# Design review: a minibinder against a Nonomuraea CdiI protein

The target is a CdiI immunity protein domain-containing protein from Nonomuraea.

Target sequence: MGAIGSMSDRDLQTIKECLHAAVDGPFFPDWEFQTLMGFSREEVSAIAQAWPHTDDPGEQDDAVNNVLNMLLGYPHGQWSSWPEYSSATPQDIARLLARWRGDDGFDSTPEGTFDRLR

Starting binder sequence: MLRRKKENENQKYRIIVILQSGDKLRVEVYYAATEEELKELVEEILELIVSGDPRFSPDANRAYIIVYQRTGNKFIITRIRRLDLRRR

A model of the two together, with the target as the first chain:
């Protein structure tokens, strides 16, 4: 059961919103979805609809990891649409991702999640 | 220079390079079988991006390198690197 057992109700709701945003929102084009996400849109949709229940905790854990990383790191250019899907800020998502991966530090801002080489 | 364009079961790593030119994105996909190959491939990609190689949109102002590791039958994101290319 990945990190889900340590998540607050608020965190579980935010993850649900992120999963549905990835499936339904304008963030990831169909022709690139499986390549970028590592899962098909249908697979993520099934995980989102069953959330937080799963028959495959490892798959659920992996899907959440990839969705959160891609929402924060992929240059979708659609942050203006984000409030339609969640009230969580990108900072909230970055902190959630850090907790999901087991990193509990406060430096889990969107800037702290990705390398800045220049 | 190592180039891996097709996924197969022996490839433990996927690398996606995204080149951003204003609002346009160009996506390139590579694979590596070992951690050593991954490191060499990422270094080669970085050199090609910095040198303005045509495969990597020499007019790009930003690049993203997304590294995945295979876990079972899925690729799991392990790192996303962002490069500011405006000084090139």
């Amino acid at each position: 059961m990945g990190a889900i057992g340590s998540m607050s109700d608020r965190d579980l709701q935010t993850i649900k919103e992120c999963l549905h945003a990835a499936v339904d929102g304008p963030f990831f084009p169909d022709w690139e979805f499986q390549t970028l996400m590592g899962f098909s849109r249908e697979e993520v949709s099934a995980i989102a609809q069953a959330w937080p229940h799963t028959d495959d905790p490892g798959e659920q854990d992996d899907a959440v990891n990839n969705v959160l990383n891609m929402l924060l790191g992929y240059p979708h250019g659609q942050w203006s649409s984000w409030p339609e899907y969640s009230s969580a800020t990108p900072q909230d998502i970055a902190r959630l991702l850090a907790r999901w991966r087991g990193d509990d530090g406060f430096d889990s801002t969107p800037e702290g999640t990705f390398d800045r080489l220049r | 220079m190592l180039r891996r364009k097709k996924e197969n079961e022996n490839q433990k790593y996927r690398i996606i390079v995204i080149l951003q030119s204003g609002d346009k994105l160009r996506v390139e996909v590579y694979y590596a079988a070992t951690e050593e190959e991954l490191k060499e491939l990422v270094e080669e990609i970085l050199e090609l991006i910095v040198s303005g190689d045509p495969r990597f949109s020499p007019d790009a102002n930003r690049a993203y390198i997304i590294v995945y590791q295979r876990t079972g039958n899925k690729f799991i994101i392990t790192r996303i690197r962002r490069l500011d290319l405006r000084r090139r």

All structures and changes in binding described here are computational predictions, and none is confirmed by experiment.

## Mutant 1: Arg88Glu

Per the model, binding after Arg88Glu moves neither up nor down relative to the starting design. This is the binder's last residue, in a loop, and neither side chain keeps a lasting contact with the target, which probably explains why reversing the charge matters so little. The starting design remains the current lead.

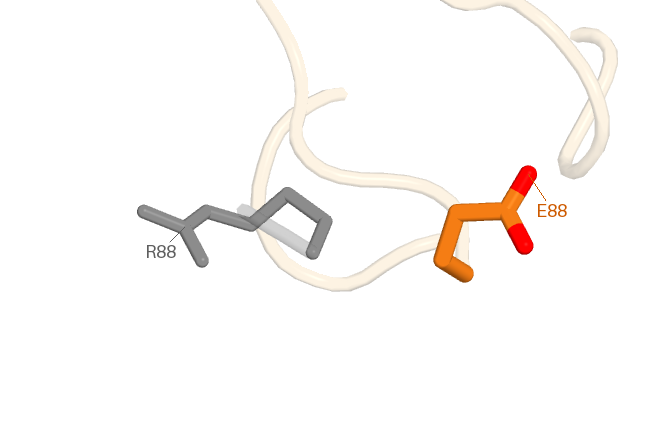
Arg88Glu, with the old binder laid onto the new pose: the old side chain is gray, the new one orange, and target residues, blue in the close-ups, are too distant to appear here. Each close-up shows one of several predicted models, with close polar atoms joined by dashes; a bond that most other predictions lack is treated as absent in the text.

## Mutant 2: Arg88Ser

Grafting Arg88Ser onto the current lead leaves its predicted grip on the target essentially unchanged. Small, neutral serine finds no stable partner either, so the binder's tip appears indifferent to charge. The swap is not kept.

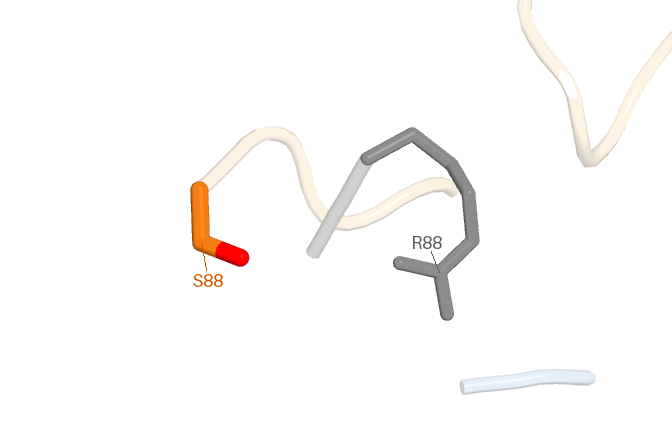
Arg88Ser, with the old binder laid onto the new pose and no target residue near enough to draw.

## Mutant 3: Lys74Leu

Following Lys74Leu, the binder is predicted to bind far more weakly than the current lead. Lys74, on binder strand 4, lies against target Phe39 and forms a salt bridge with target Glu43. With leucine, the model cannot place the binder reliably, so the new contacts are unknown.

Lysine offers a hydrocarbon stem to the aromatic ring and a positive tip to the acid. Leucine supplies only hydrocarbon, so the loss of charge and reach is a plausible cause. Lys74 stays.

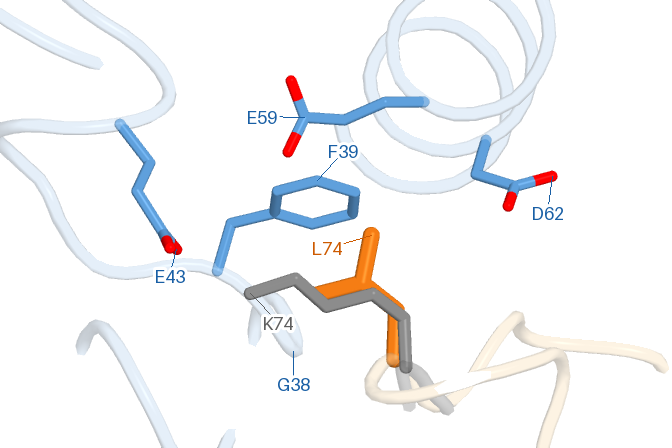
Lys74Leu, with the mutant laid onto the earlier pose beside target Gly38, Phe39, Glu43, Glu59 and Asp62.

## Mutant 4: Lys39Glu

Given Lys39Glu, predicted binding rises above that of the current lead. Position 39, in binder helix 1, has no persistent target contact before or after the swap. Elsewhere, binder Lys74 gains a contact with target Glu59. Any benefit seems indirect, and the contacts do not show how it arises. This mutant becomes the current lead.

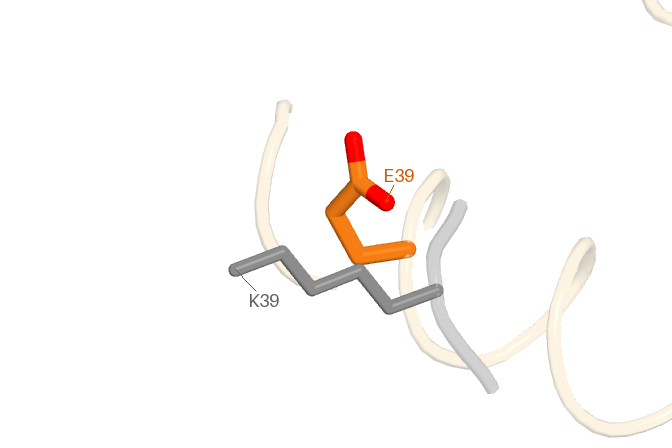
Lys39Glu, with no target residue within drawing distance.

## Mutant 5: Ile76Val

This mutant tries Ile76Val, and binding rises over the current lead, per the model. On binder strand 4, isoleucine rests against target Phe39 and Asp62, while valine keeps only the Asp62 contact. Both are beta-branched and suit a strand, but valine is one carbon smaller. It may fit more easily in this spot, although a lost contact does not by itself explain a gain. Val76 is carried forward with Glu39.

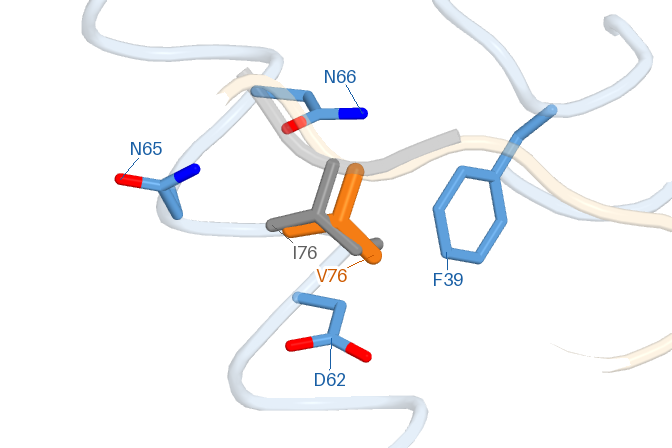
Ile76Val among target Phe39, Asp62, Asn65 and Asn66.

## Mutant 6: Arg81Lys

When introduced into the current lead, Arg81Lys has no clear effect on predicted binding. Arginine at this strand 4 position only grazes target Phe114, and lysine holds no regular contact. There seems to be little to lose here, and the swap is not adopted.

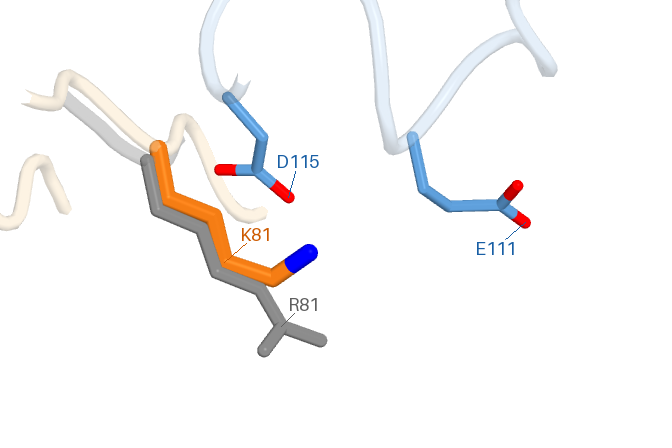
Arg81Lys, shown with target Glu111 and Asp115.

## Mutant 7: Asn73Ser

After Asn73Ser, modelled binding stays about where the current lead has it. Either residue in this binder loop just brushes target Gln34 and Glu43. The binder shifts on the target and its Arg82 gains a salt bridge with target Asp115, yet no net advantage follows, a reminder that a new ion pair need not improve a design. Asn73 stays.

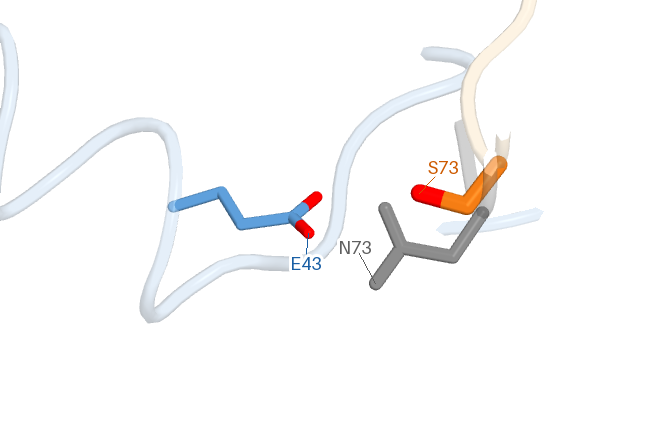
Asn73Ser beside target Glu43.

## Mutant 8: Leu25Glu and Arg82Lys

Grafting Leu25Glu and Arg82Lys onto the current lead greatly loosens its predicted grip. Leu25, on binder strand 2, covers target Tyr74 and Pro75. Glutamate instead hydrogen-bonds to that tyrosine and brings its negative charge close to target Glu32. On strand 4, Arg82 only skims target Glu111, whereas lysine meets target Phe114 and makes a backbone-to-backbone hydrogen bond with target Asp115.

The changes spread. Binder Gln20 and Val50 gain contacts with target Pro75 and Leu117, respectively, while binder Arg87 approaches the like-charged target Arg116. Binder Arg14 loses its hydrogen bond to the backbone of target Gln34, and binder Lys74 no longer lies against target Glu43 and Glu59.

Placing an acid on a nonpolar patch, next to another acid, is a likely cost, but neither swap is tested alone. Both are dropped.

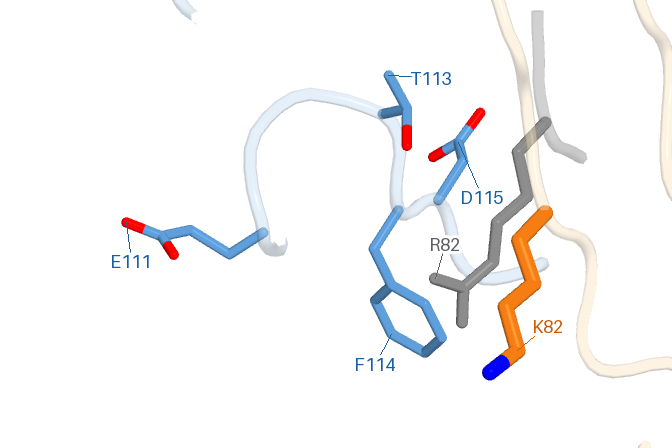
Arg82Lys with target Glu111, Thr113, Phe114 and Asp115.

## Mutant 9: Ile18Lys

Following Ile18Lys, the binder is expected to bind much more weakly than the current lead. Ile18, on binder strand 1, also sits against target Tyr74 and Pro75. The lysine mutant yields no trustworthy arrangement of the complex, so its contacts cannot be read. The target's rings probably favor a nonpolar neighbor, since shielding a charge from water is costly. Ile18 is retained.

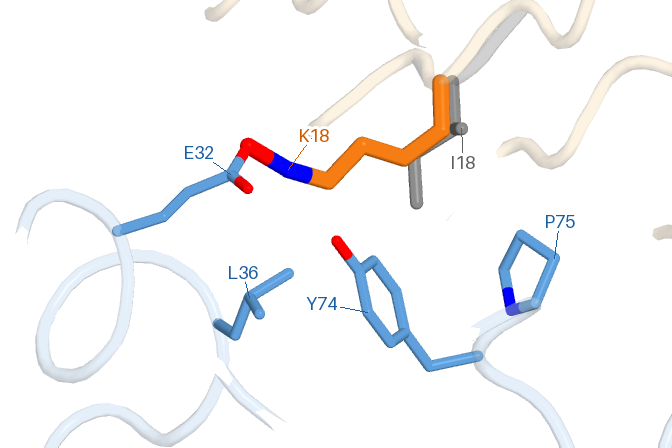
Ile18Lys with target Glu32, Leu36, Tyr74 and Pro75.

## Mutant 10: Arg14Lys

Given Arg14Lys, computed binding drops below that of the current lead. From binder strand 1, arginine hydrogen-bonds to the backbone of target Gln34 and Thr35 and to the side chain of that glutamine. Lysine keeps only the Thr35 bond. Binder Lys74 also loses its packing against target Glu43 and Glu59, and its salt bridge to the latter.

Because the charge is conserved, the result suggests that this site needs arginine's broad guanidinium group, which can donate hydrogen bonds in several directions. Arg14 stays.

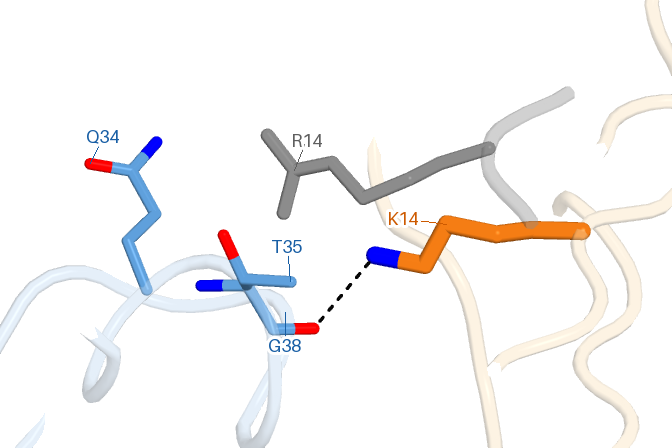
Arg14Lys facing target Gln34, Thr35 and Gly38.

## Mutant 11: Ile16Val and Thr78Ile

With Ile16Val and Thr78Ile tried together, binding rises over the current lead, per the model. Ile16, on binder strand 1, presses against target Thr35 and Leu36, which the shorter valine only just reaches. Position 78, on strand 4, has no sustained target contact as either residue. Binder Val27 gains a contact with target Glu32.

The smaller residue at 16 might let the sheet settle differently, or isoleucine might stabilize its strand, but the credit cannot be divided. Both swaps join Glu39 and Val76 in the current lead.

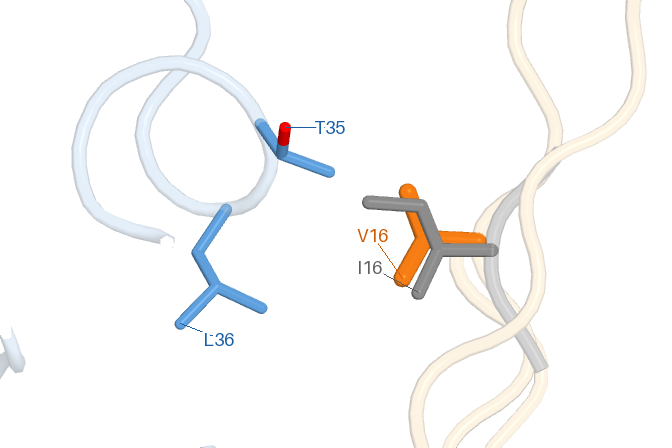
Ile16Val next to target Thr35 and Leu36.

## Mutant 12: Thr71Arg and Lys74Arg

When introduced into the current lead, Thr71Arg and Lys74Arg have little net effect on predicted binding. On binder strand 3, Thr71 is in marginal contact with target Asp62, while arginine lies against it and forms a salt bridge. Binder Lys74 contacts target Phe39 and forms salt bridges with target Glu43 and Glu59. Arg74 still touches that phenylalanine and Glu59 but pairs its charge with target Asp62. Binder Arg82 loses its packing against target Glu111.

Set beside Lys74Leu, this suggests that position 74 needs a long, positive side chain, with some freedom in which acid it meets, though Arg71 may be compensating. Neither swap is kept.

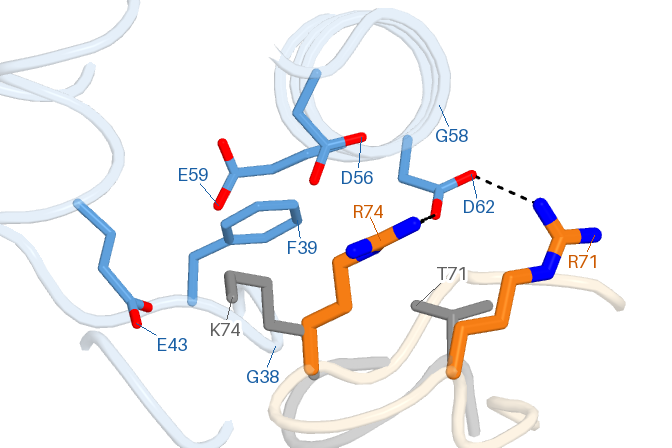
Thr71Arg and Lys74Arg near target residues including Phe39, Glu43, Glu59 and Asp62.

## Mutant 13: Val27Leu

Per the model, Val27Leu moves binding neither clearly up nor down from the current lead. Valine, on binder strand 2, touches target Glu32, and the longer leucine reaches target Leu36 as well. The site appears to have room for the extra carbon without rewarding it. Val27 stays.

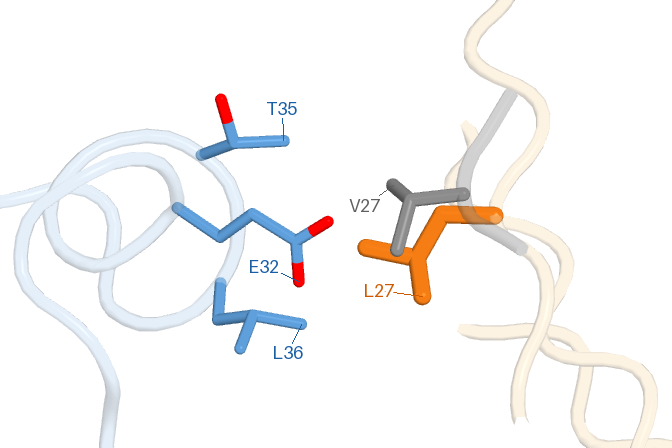
Val27Leu with target Glu32, Thr35 and Leu36.

## Mutant 14: Leu46Ile

Grafting Leu46Ile onto the current lead leaves its modelled grip much the same. Neither isomer engages the target consistently from binder helix 1, and their similar size and hydrophobicity probably make the exchange easy to accommodate. The swap is not carried forward.

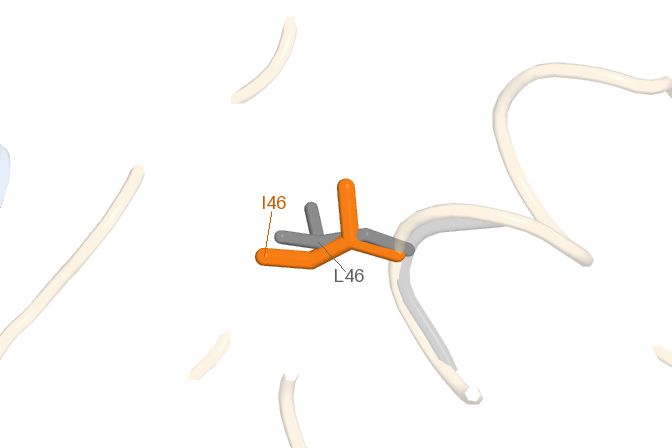
Leu46Ile, with no target residue close enough to show.

## Mutant 15: Ile77Val

Following Ile77Val, the binder is predicted to bind about as strongly as the current lead. In both versions, this strand 4 residue hydrogen-bonds through its backbone to target Asn65 and Asn66 and nestles against target Asn66 and Met70. Valine adds a contact with target Asn69, and binder Ile18 gains one with target Pro75. The preserved backbone bonds may be why either side chain serves. Ile77 remains.

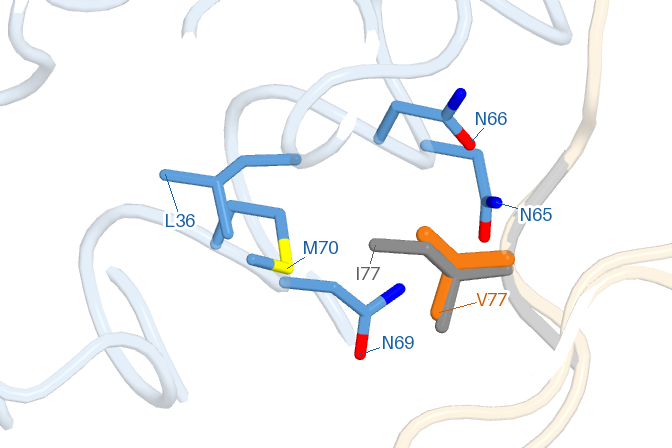
Ile77Val among target Leu36, Asn65, Asn66, Asn69 and Met70.

## Mutant 16: Val16Gln and Tyr64Leu

Given Val16Gln and Tyr64Leu, predicted binding falls far below that of the current lead. Binder Val16 lightly touches target Thr35 and Leu36, and glutamine adds only a glancing contact with target Glu32. Tyr64, on binder strand 3, rests on target Pro75, whereas leucine merely skirts target Gly73, Tyr74 and Pro75. The binder shifts, its Arg14 loses its hydrogen bonds to target Gln34, and its Val27 leaves target Glu32.

Aromatic rings pair well with proline, so removing the tyrosine may weaken an anchor. Polar glutamine may also be a poor neighbor for target Leu36. The two effects cannot be separated, and both swaps are dropped.

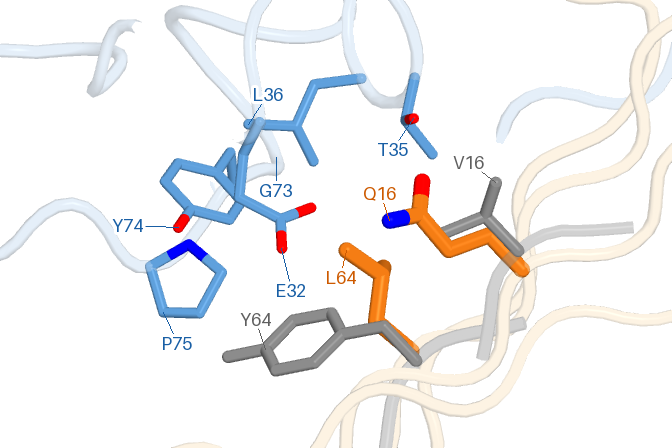
Val16Gln and Tyr64Leu with target Glu32, Thr35, Leu36, Gly73, Tyr74 and Pro75.

## Mutant 17: Ala60Val and Asn61Asp

This mutant tries Ala60Val and Asn61Asp, and binding holds roughly steady against the current lead, per the model. Binder positions 60, in a loop, and 61, on strand 3, form no lasting target contacts in either version. Binder Arg82 stops resting against target Glu111, at no evident net cost. Neither swap is adopted.

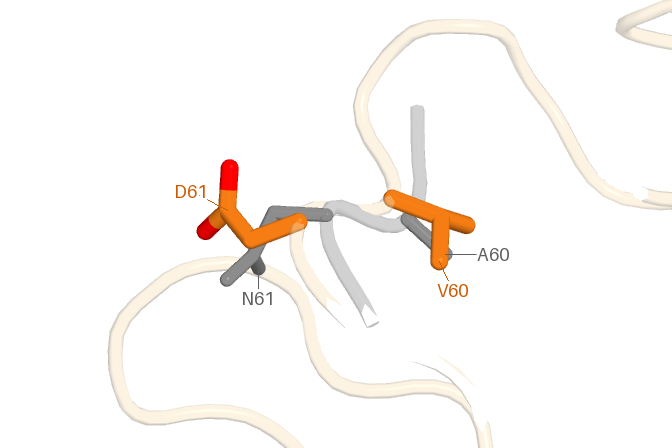
Ala60Val and Asn61Asp, with no target residue in drawing range.

## The final lead and what the target favors

The best design overall is mutant 11, which carries Ile16Val, Lys39Glu, Ile76Val and Thr78Ile. It is predicted to bind far better than the starting design, and its interface is modelled with confidence.

Final binder sequence: MLRRKKENENQKYRIVVILQSGDKLRVEVYYAATEEELEELVEEILELIVSGDPRFSPDANRAYIIVYQRTGNKFVIIRIRRLDLRRR

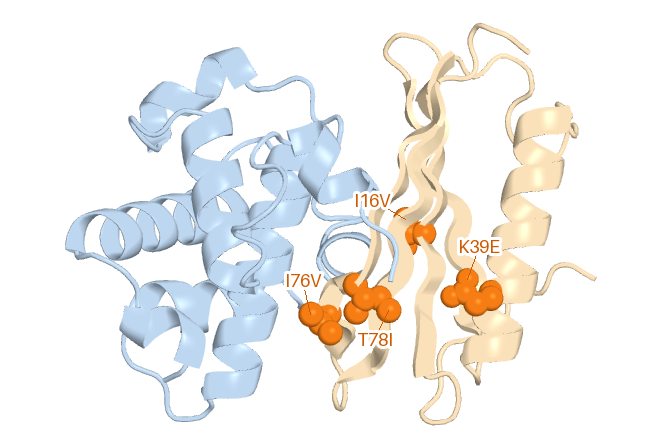
The whole final complex, with the target pale blue, the binder pale orange and side chains that differ from the start as orange spheres.

The predictions favor a binder that presents its sheet to the target with well-placed positive side chains. Binder position 14 prefers arginine, for hydrogen bonds to target Gln34 and Thr35. Position 74 suits lysine, or possibly arginine, lying along target Phe39 and reaching the nearby acids. Binder Arg82 adds a salt bridge to target Glu111, though its own worth is not isolated.

Around target Tyr74 and Pro75, the predictions favor keeping the nonpolar and aromatic cover of binder Ile18, Leu25 and Tyr64, with Gln20 alongside. The evidence is most direct for Ile18, the only one of these changed alone.

Along target Asp62 to Met70, compact beta-branched residues fit: valine is preferred at binder position 76, and isoleucine or valine serves at 77, whose backbone bonds to target Asn65 and Asn66. Binder Ile66, Tyr68, Phe75 and Ile80 also contribute packing or hydrogen bonds, but no alternatives are tested. Binder Glu39 and the Val16 and Ile78 pair are worth keeping, though the reasons for their benefit are uncertain.

The predictions argue against shortening binder Arg14 to lysine, removing the charge at binder position 74, or placing charged side chains against target Tyr74 and Pro75. They also disfavor combining glutamine at binder position 16 with leucine at 64.